Q: A phenylalanine, set between acidic residues in a loop, marks this site on a BRCT domain-containing protein from Coprobacillaceae. The binder is a nanobody, and both chains are numbered sequentially.

Target: MNIYPFAFDEIFDIDLTGKFVVTGLFTSMRRSDVVHYIYSHGGTVLSAPTRATDYLIVGGEKSKTWKYGQYGTKIRKGLDLREKDEKILIISEEDFMRCIGG

Starting nanobody: QVKLEESGGGSVQTGGSLRLTCAASGRTSSIHIMGWFRQAPGKEREFVSGINMRRGRTGYADSVKGRFTISRDNAKNTVDLQMNSLKPEDTAIYYCAASLSKKGQTPASGYDYWGQGTQVTVSS

Computed backbone of the complex, before any changes:
């Protein structure tokens, strides 16, 4: 299931009132629809990961640039924060969809 | 401070059932997530099941889906794990865990309080 060059954090539930960053190419929802859903449920969407970020949602479609070691800046920042033991959880689009759909 | 106490462990034959109960006491209003982990000899502690104490959302490890059911009783601050169709592979020490985080994580590092564990043994 997880074929990304980094590991996602595993979750069974999500706090939609938290602070989110959304990035990558999506297969199930448009990125803009994810942003709208989060705001409508009391959450906040940030432009880039910070120490205040609760979740980074990564779209499920593979990016051709990943084979060249080129993540987007949001993914690289999220990975750096996680390596420093910050609270951010890096989650897949699939896990996000499962948590909000039931 | 939160204290967790497990009960209900024991021995059964393959195909049998057991029900574990975890009772939380102390400052229980700060607990958002409760769950069950297990550890077999020579293995790392692994997630079994979790529940959001306020919303009721549940999660299960793939190895137990369809056989185990987690439930809560907020009046008693308890969480039960009903374990059906038990297999020898389910033999382990089962630990109750609680988290102050709302994030519903499955890794053990996401849990702040732990019980002392209860043995479950499933014979062939």
């Amino acid at each position: 299931m997880n074929i990304y060059p980094f590991a996602f954090d595993e979750i069974f539930d999500i706090d939609l009132t938290g602070k989110f960053v959304v990035t990558g190419l999506f297969t199930s929802m448009r990125r803009s629809d994810v942003v709208h859903y989060i705001y409508s449920h009391g959450g906040t969407v940030l432009s880039a990961p910070t120490r205040a970020t609760d979740y980074l949602i990564v779209g499920g479609e593979k990016s051709k640039t990943w084979k060249y070691g080129q993540y987007g800046t949001k993914i690289r920042k999220g990975l750096d924060l996680r390596e420093k033991d910050e609270k951010i959880l890096i989650i897949s689009e699939e896990d996000f969809m499962r948590c909000i759909g039931g | 401070q939160v204290k967790l106490e497990e009960s209900g462990g024991g021995s059964v034959q393959t195909g049998g059932s057991l029900r574990l109960t975890c009772a939380a006491s102390g400052r229980t209003s700060s607990i958002h997530i409760m769950g069950w982990f297990r550890q077999a000899p020579g293995k790392e502690r692994e997630f079994v099941s979790g529940i959001n104490m306020r919303r009721g959302r549940t999660g299960y490890a793939d190895s137990v889906k369809g056989r185990f059911t987690i439930s809560r009783d907020n009046a008693k601050n308890t969480v039960d794990l009903q374990m059906n169709s038990l297999k020898p592979e389910d033999t382990a020490i089962y630990y109750c865990a609680a988290s102050l985080s709302k994030k519903g994580q499955t890794p053990a590092s996401g849990y702040d309080y732990w019980g002392q564990g209860t043995q479950v043994t499933v014979s062939s």

What do the answers rest on?

A: The structures and outcomes are all computed, not measured.

Q: Consider I51→V in the binder's CDR2, where isoleucine only grazes that phenylalanine, the target's F12. Does it raise, lower or preserve binding?

A: It is predicted to preserve it, and I51 stays. Valine is just as marginal to F12, so losing one carbon probably costs little.

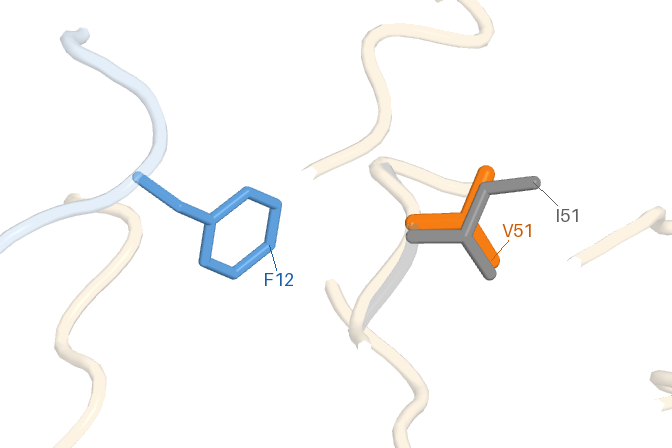
I51→V beside target F12, with the old side chain gray, the new one orange and target residues blue. Only one of the repeated predictions is pictured each time, with dashes for its possible hydrogen bonds; the discussion ignores those that don't recur across predictions.

Q: G104 in CDR3 makes a backbone hydrogen bond with target F12. Does G104→P make the binder stick better?

A: No, predicted binding is far worse, and no reliable pose emerges. Proline has no amide hydrogen to donate and restricts the backbone, either of which could disrupt this pairing.

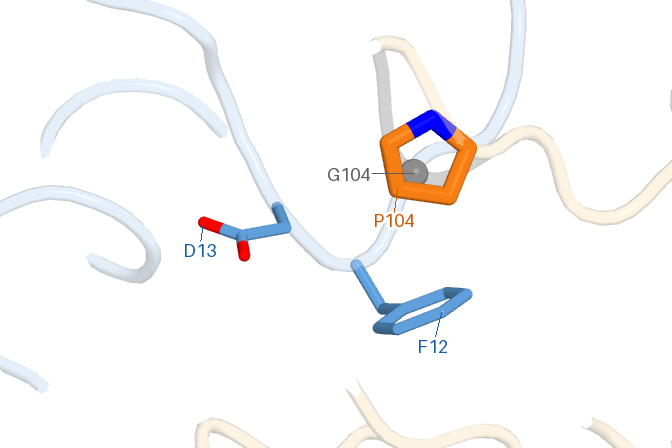
G104→P with target F12 and D13.

Q: Y111, also in CDR3, brushes target F12. Would the Y111→L variant bind more weakly than the best design so far, or more strongly?

A: Much more weakly, by prediction, with no dependable pose. So faint a contact does not explain the loss; the ring may instead support the shape of CDR3.

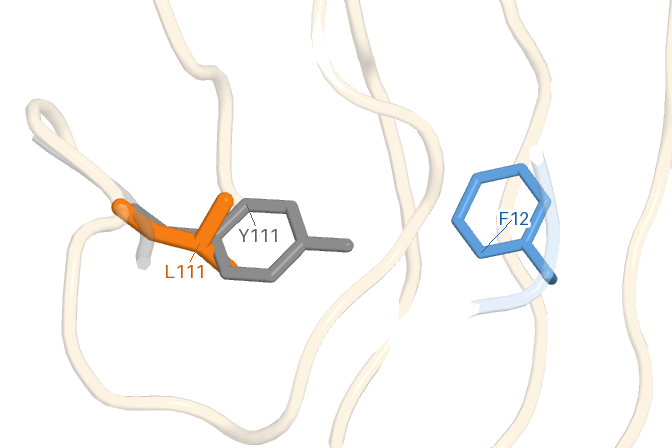
Y111→L laid onto the earlier design's pose, with target F12.

Q: R57 in CDR2 lies against target D13, C99 and G102 and hydrogen-bonds to the backbone of target R98. Is R57→V likely to hurt the interaction?

A: No, it is predicted to help, and this becomes the best design so far. Valine keeps only the D13 contact. The reach toward the target's C-terminal end seems dispensable, and a compact side chain may settle more easily than a long, flexible one.

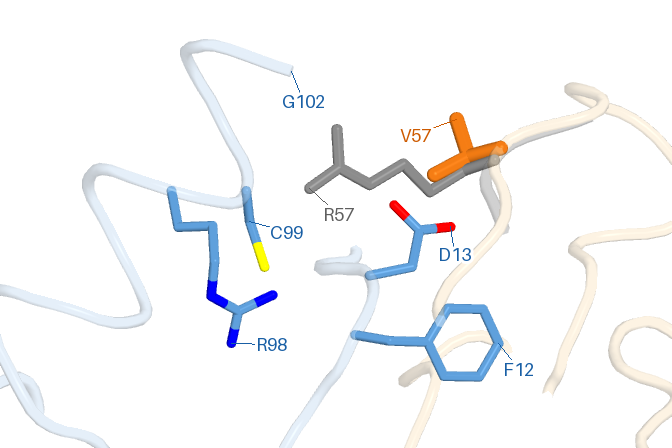
R57→V with target F12, D13, R98, C99 and G102.

Q: G50 in CDR2 makes only glancing contact with target F12. Would G50→Y be expected to raise or lower binding?

A: Lower it sharply, and the complex cannot be modelled with confidence. A tyrosine ring probably takes up space that F12 needs.

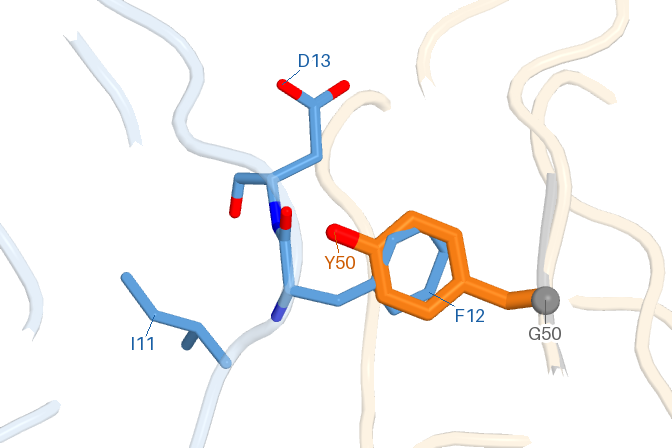
G50→Y laid onto the earlier design's pose, with target I11, F12 and D13.

Q: Consider N52→K in CDR2, where asparagine hydrogen-bonds to target D13. What happens to binding?

A: Predicted binding falls, so N52 stays. Lysine forms a salt bridge with D13, lies against it and F12, and hydrogen-bonds to the backbone of target I14. However, binder T106 stops packing against target E10. Accommodating the longer side chain may shift the binder enough to outweigh the new contacts.

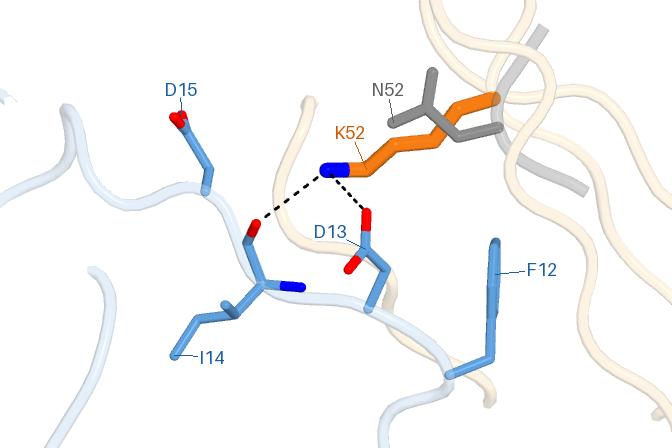
N52→K with target F12, D13, I14 and D15.

Q: Q105 in CDR3 rests on target L89. Does Q105→I tighten the binder's hold?

A: No, the prediction is weaker binding. Isoleucine only skims L89, along with target E10, I11 and F12. Although hydrophobic, it is shorter and branches close to the backbone, so it may lack the reach to lie against the leucine.

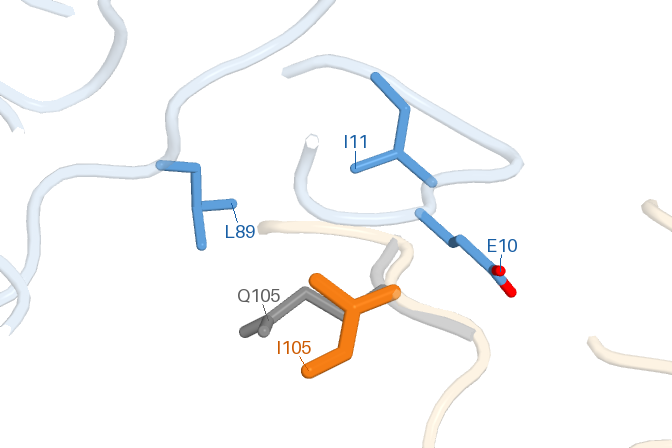
Q105→I with target E10, I11 and L89.

Q: The binder's V57 sits against target D13. Would V57→L bind more weakly or more strongly?

A: More weakly, according to the prediction, so valine stays. Leucine touches the same residue, leaving the difference unexplained by contacts. Since valine also outdoes arginine, a short side chain branched near the backbone may suit this spot.

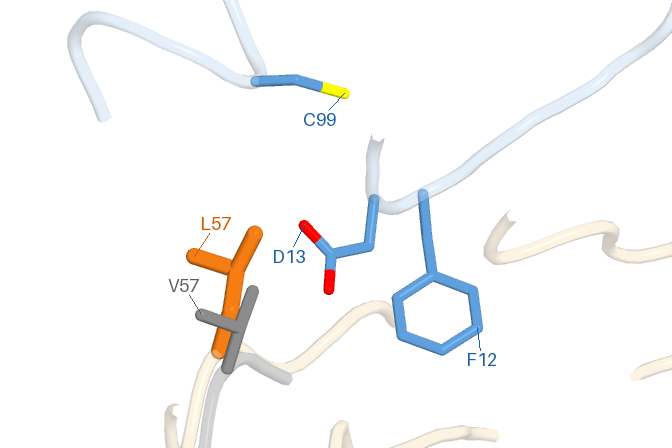
V57→L with target F12, D13 and C99.

Q: Is G104→W, at the CDR3 glycine whose backbone pairs with target F12, likely to hurt?

A: Yes, it is predicted to hurt badly, leaving no trustworthy pose. Tryptophan keeps the amide hydrogen that proline lacks, so that hydrogen alone is not enough. The close approach probably needs glycine's small size or its backbone freedom.

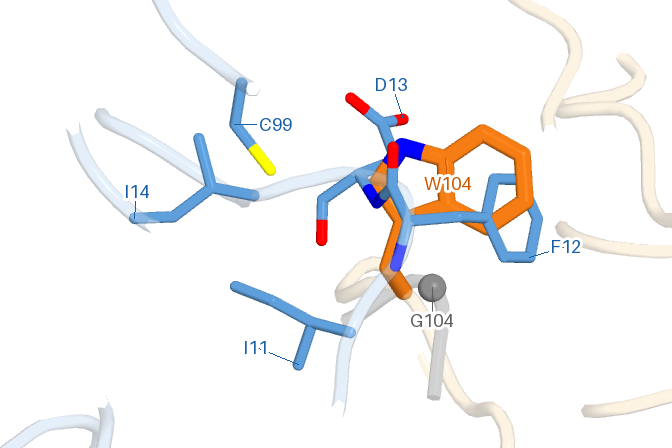
G104→W laid onto the earlier design's pose, with target I11, F12, D13, I14 and C99.

Q: K103 in CDR3 lies against target D54, Y55 and L89, with a salt bridge to D54 and a hydrogen bond to the backbone of target K87. Would K103→L raise or lower binding?

A: It is expected to lower it greatly, and no convincing pose remains. Lysine offers a long hydrocarbon stem for Y55 and L89 and a charged tip for polar partners. Leucine supplies only the greasy part, which apparently cannot anchor the loop.

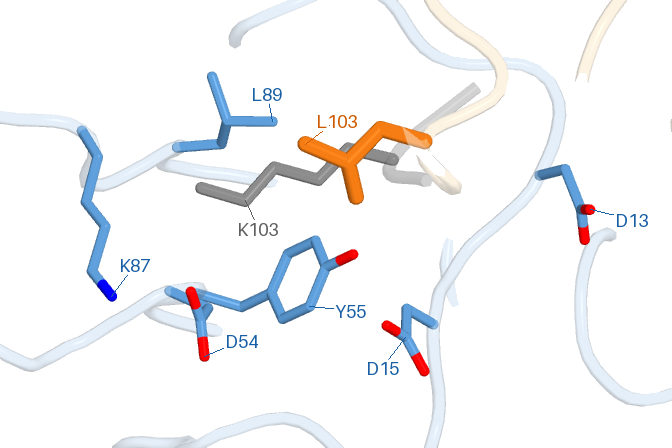
K103→L with target D13, D15, D54, Y55, K87 and L89.

Q: Consider T106→V in CDR3. Threonine makes a backbone hydrogen bond with target E10 and nestles against E10, I11 and F12. Does binding rise, fall or hold?

A: It rises in the prediction, giving a new best design so far. Valine keeps the backbone bond and the packing against E10 and I11, though not F12. It has nearly threonine's shape, with a methyl replacing the hydroxyl, which may be easier to bury beside I11.

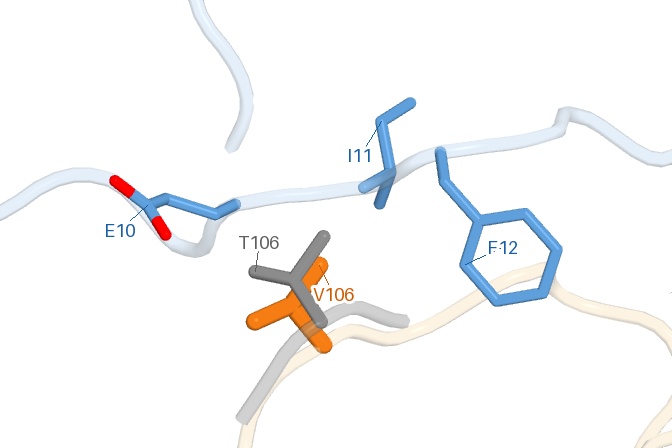
T106→V with target E10, I11 and F12.

Q: With V106 in place, the binder's G104 makes backbone hydrogen bonds with target F12 and D13. Does G104→P improve binding in this setting?

A: No, predicted binding again drops steeply, without a reliable pose. The nearby valine evidently does not help this backbone accommodate proline's ring.

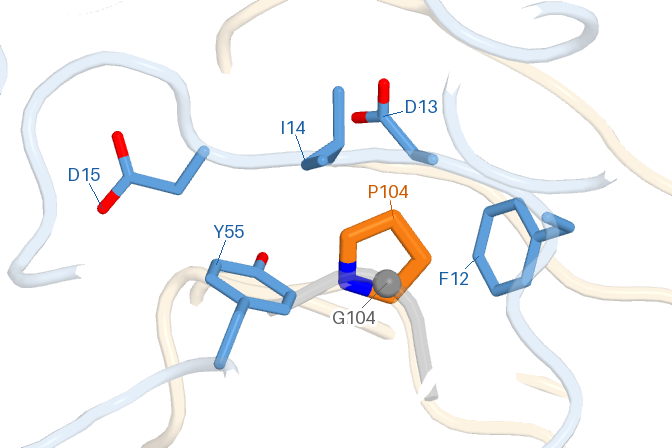
G104→P laid onto the earlier design's pose, with target F12, D13, I14, D15 and Y55.

Q: Would G50→M, at the CDR2 glycine that grazes target F12, bind more weakly or more strongly?

A: Far more weakly, the prediction says. Methionine does lie against F12, but binder I33 loses its contact with that ring, and binder V106 trades target I11 for F12. As with tyrosine, filling this space seems to disturb the fit around the phenylalanine.

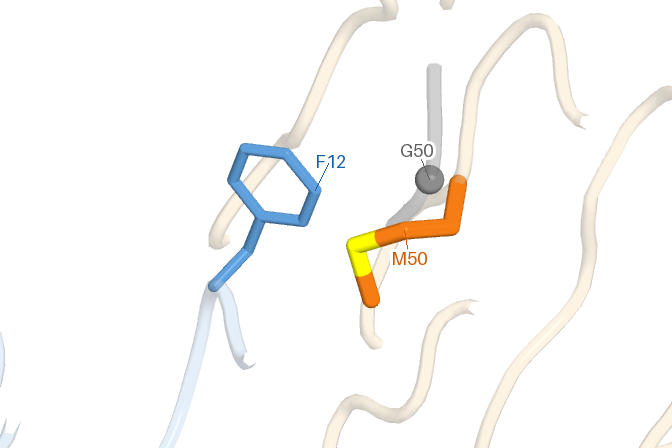
G50→M with target F12.

Q: P107 in CDR3 lightly touches target D9 and E10. Is P107→A likely to hurt the interaction?

A: No, it should help, by prediction, and the variant becomes the best design so far. Alanine has no lasting contact with the target, so the gain is probably indirect. Removing proline's constraint may let neighbouring V106 sit more comfortably.

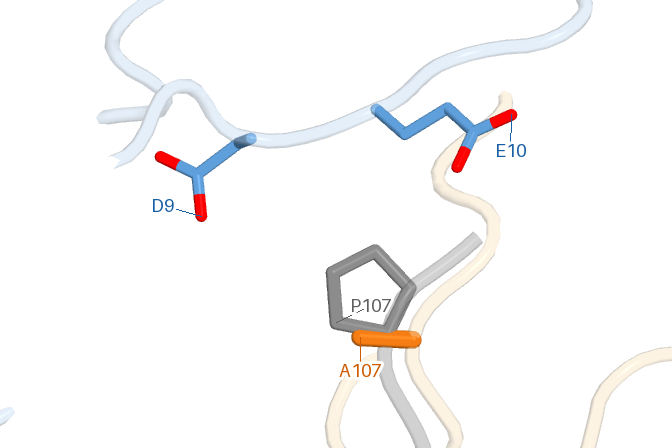
P107→A with target D9 and E10.

Q: Would G104→Y be expected to raise or lower binding, given the glycine's backbone bond to target F12?

A: Lower it, by a large margin. Tyrosine lies against target L89, and the F12 bond is gone. Binder K103 leaves target D54 and Y55 and hydrogen-bonds to the backbone of target E86. Binder K102 gains a salt bridge with target D15, and binder Q105 meets target I11. The loop appears to rearrange around the ring, with new contacts that do not repay the losses.

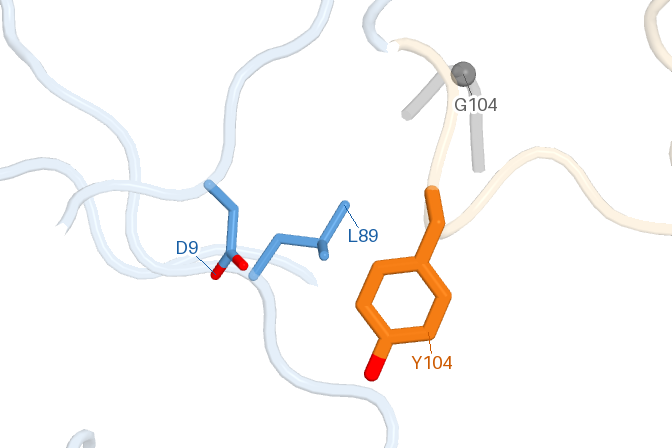
G104→Y with the old binder laid onto the new pose, showing target D9 and L89.

Q: Consider I33→R in CDR1, where isoleucine rests against target F12. Does it raise, lower or preserve binding?

A: It lowers predicted binding. Arginine still lies against F12, but its charge is probably a poor match for the nonpolar surroundings of the ring, even in an acidic loop.

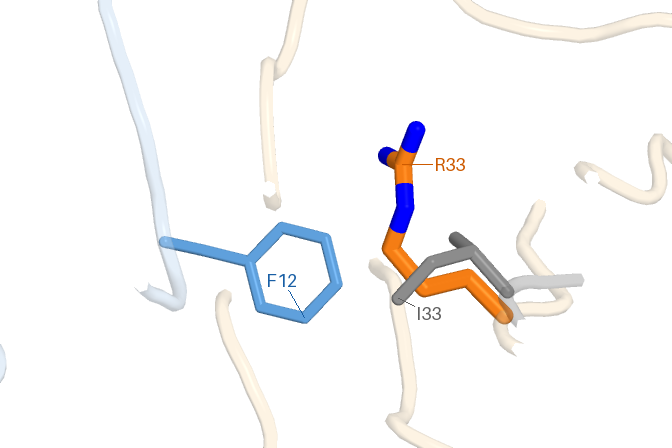
I33→R with target F12.

Q: Does I33→L, replacing the same neighbour of target F12, make the binder stick better?

A: No, predicted binding stays roughly level, and I33 is kept. Leucine meets F12 only lightly. Taken with arginine, this suggests that being nonpolar matters more here than exact shape.

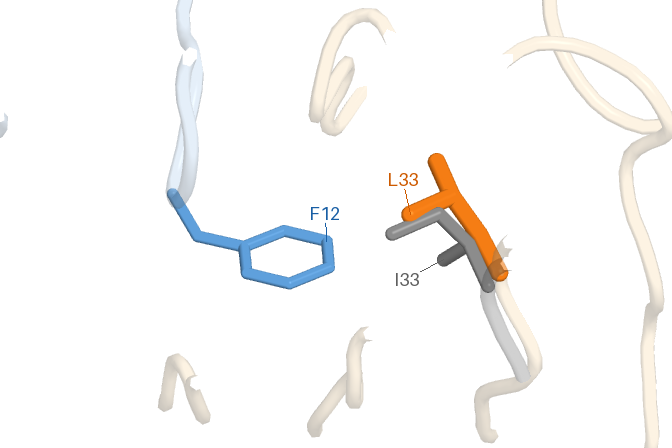
I33→L with target F12.

Q: T58 in CDR2 is at the fringe of target F12. Would T58→F bind more weakly or more strongly?

A: Probably neither; the predictions are about equal, so T58 stays. Phenylalanine also just grazes F12, suggesting that its extra bulk lies away from the interface.

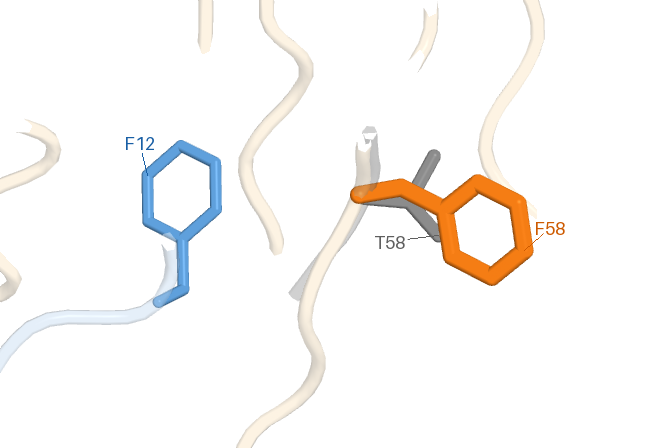
T58→F with target F12.

Q: Which design is best overall?

A: The one carrying R57→V/T106→V/P107→A, each substitution accepted in its own trial. It is predicted to bind far better than the starting nanobody, with a confidently modelled interface.

Final nanobody: QVKLEESGGGSVQTGGSLRLTCAASGRTSSIHIMGWFRQAPGKEREFVSGINMRRGVTGYADSVKGRFTISRDNAKNTVDLQMNSLKPEDTAIYYCAASLSKKGQVAASGYDYWGQGTQVTVSS

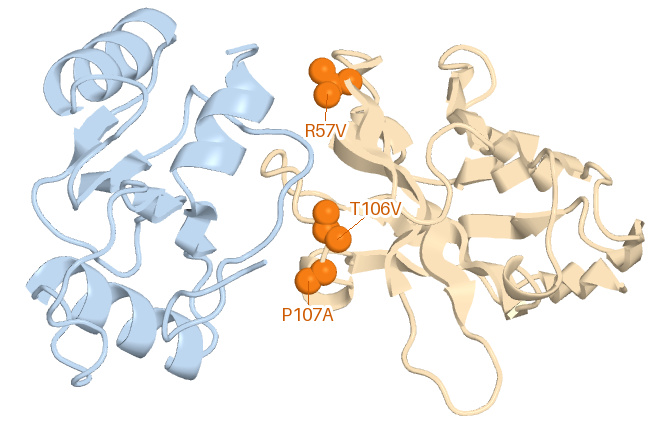
The final complex, with the target pale blue, the binder pale orange and side chains that differ from the start as orange spheres.

Q: What does this target want from a binder?

A: The predictions favor a roomy, nonpolar cradle for target F12, formed by binder I33 and framework F47, with glycine left at binder position 50. Leucine is tolerated at 33. Beside target D13, they favor the binder's short, polar N52 and compact V57. Binder R55 forms a salt bridge with D13 and binder K102 rests on target D15, though neither is varied here.

In CDR3, they favor backbone pairing with the target loop, G104 with F12 and V106 with E10, plus valine's nonpolar contact with target I11. Binder K103 supplies length and charge by target D54, Y55, K87 and L89, while binder Q105 also lies against L89. Alanine is preferred to proline at 107, and Y111 is worth keeping despite its faint contact.

On the binder, the predictions argue against bulk at 50 or 104, proline at 104, positive charge at 33 or 52, longer side chains at 57, and shorter, greasy replacements at 103 or 105. Extra contacts are a poor guide here: the modelled gains come from modest side chains that leave the backbone pairing intact.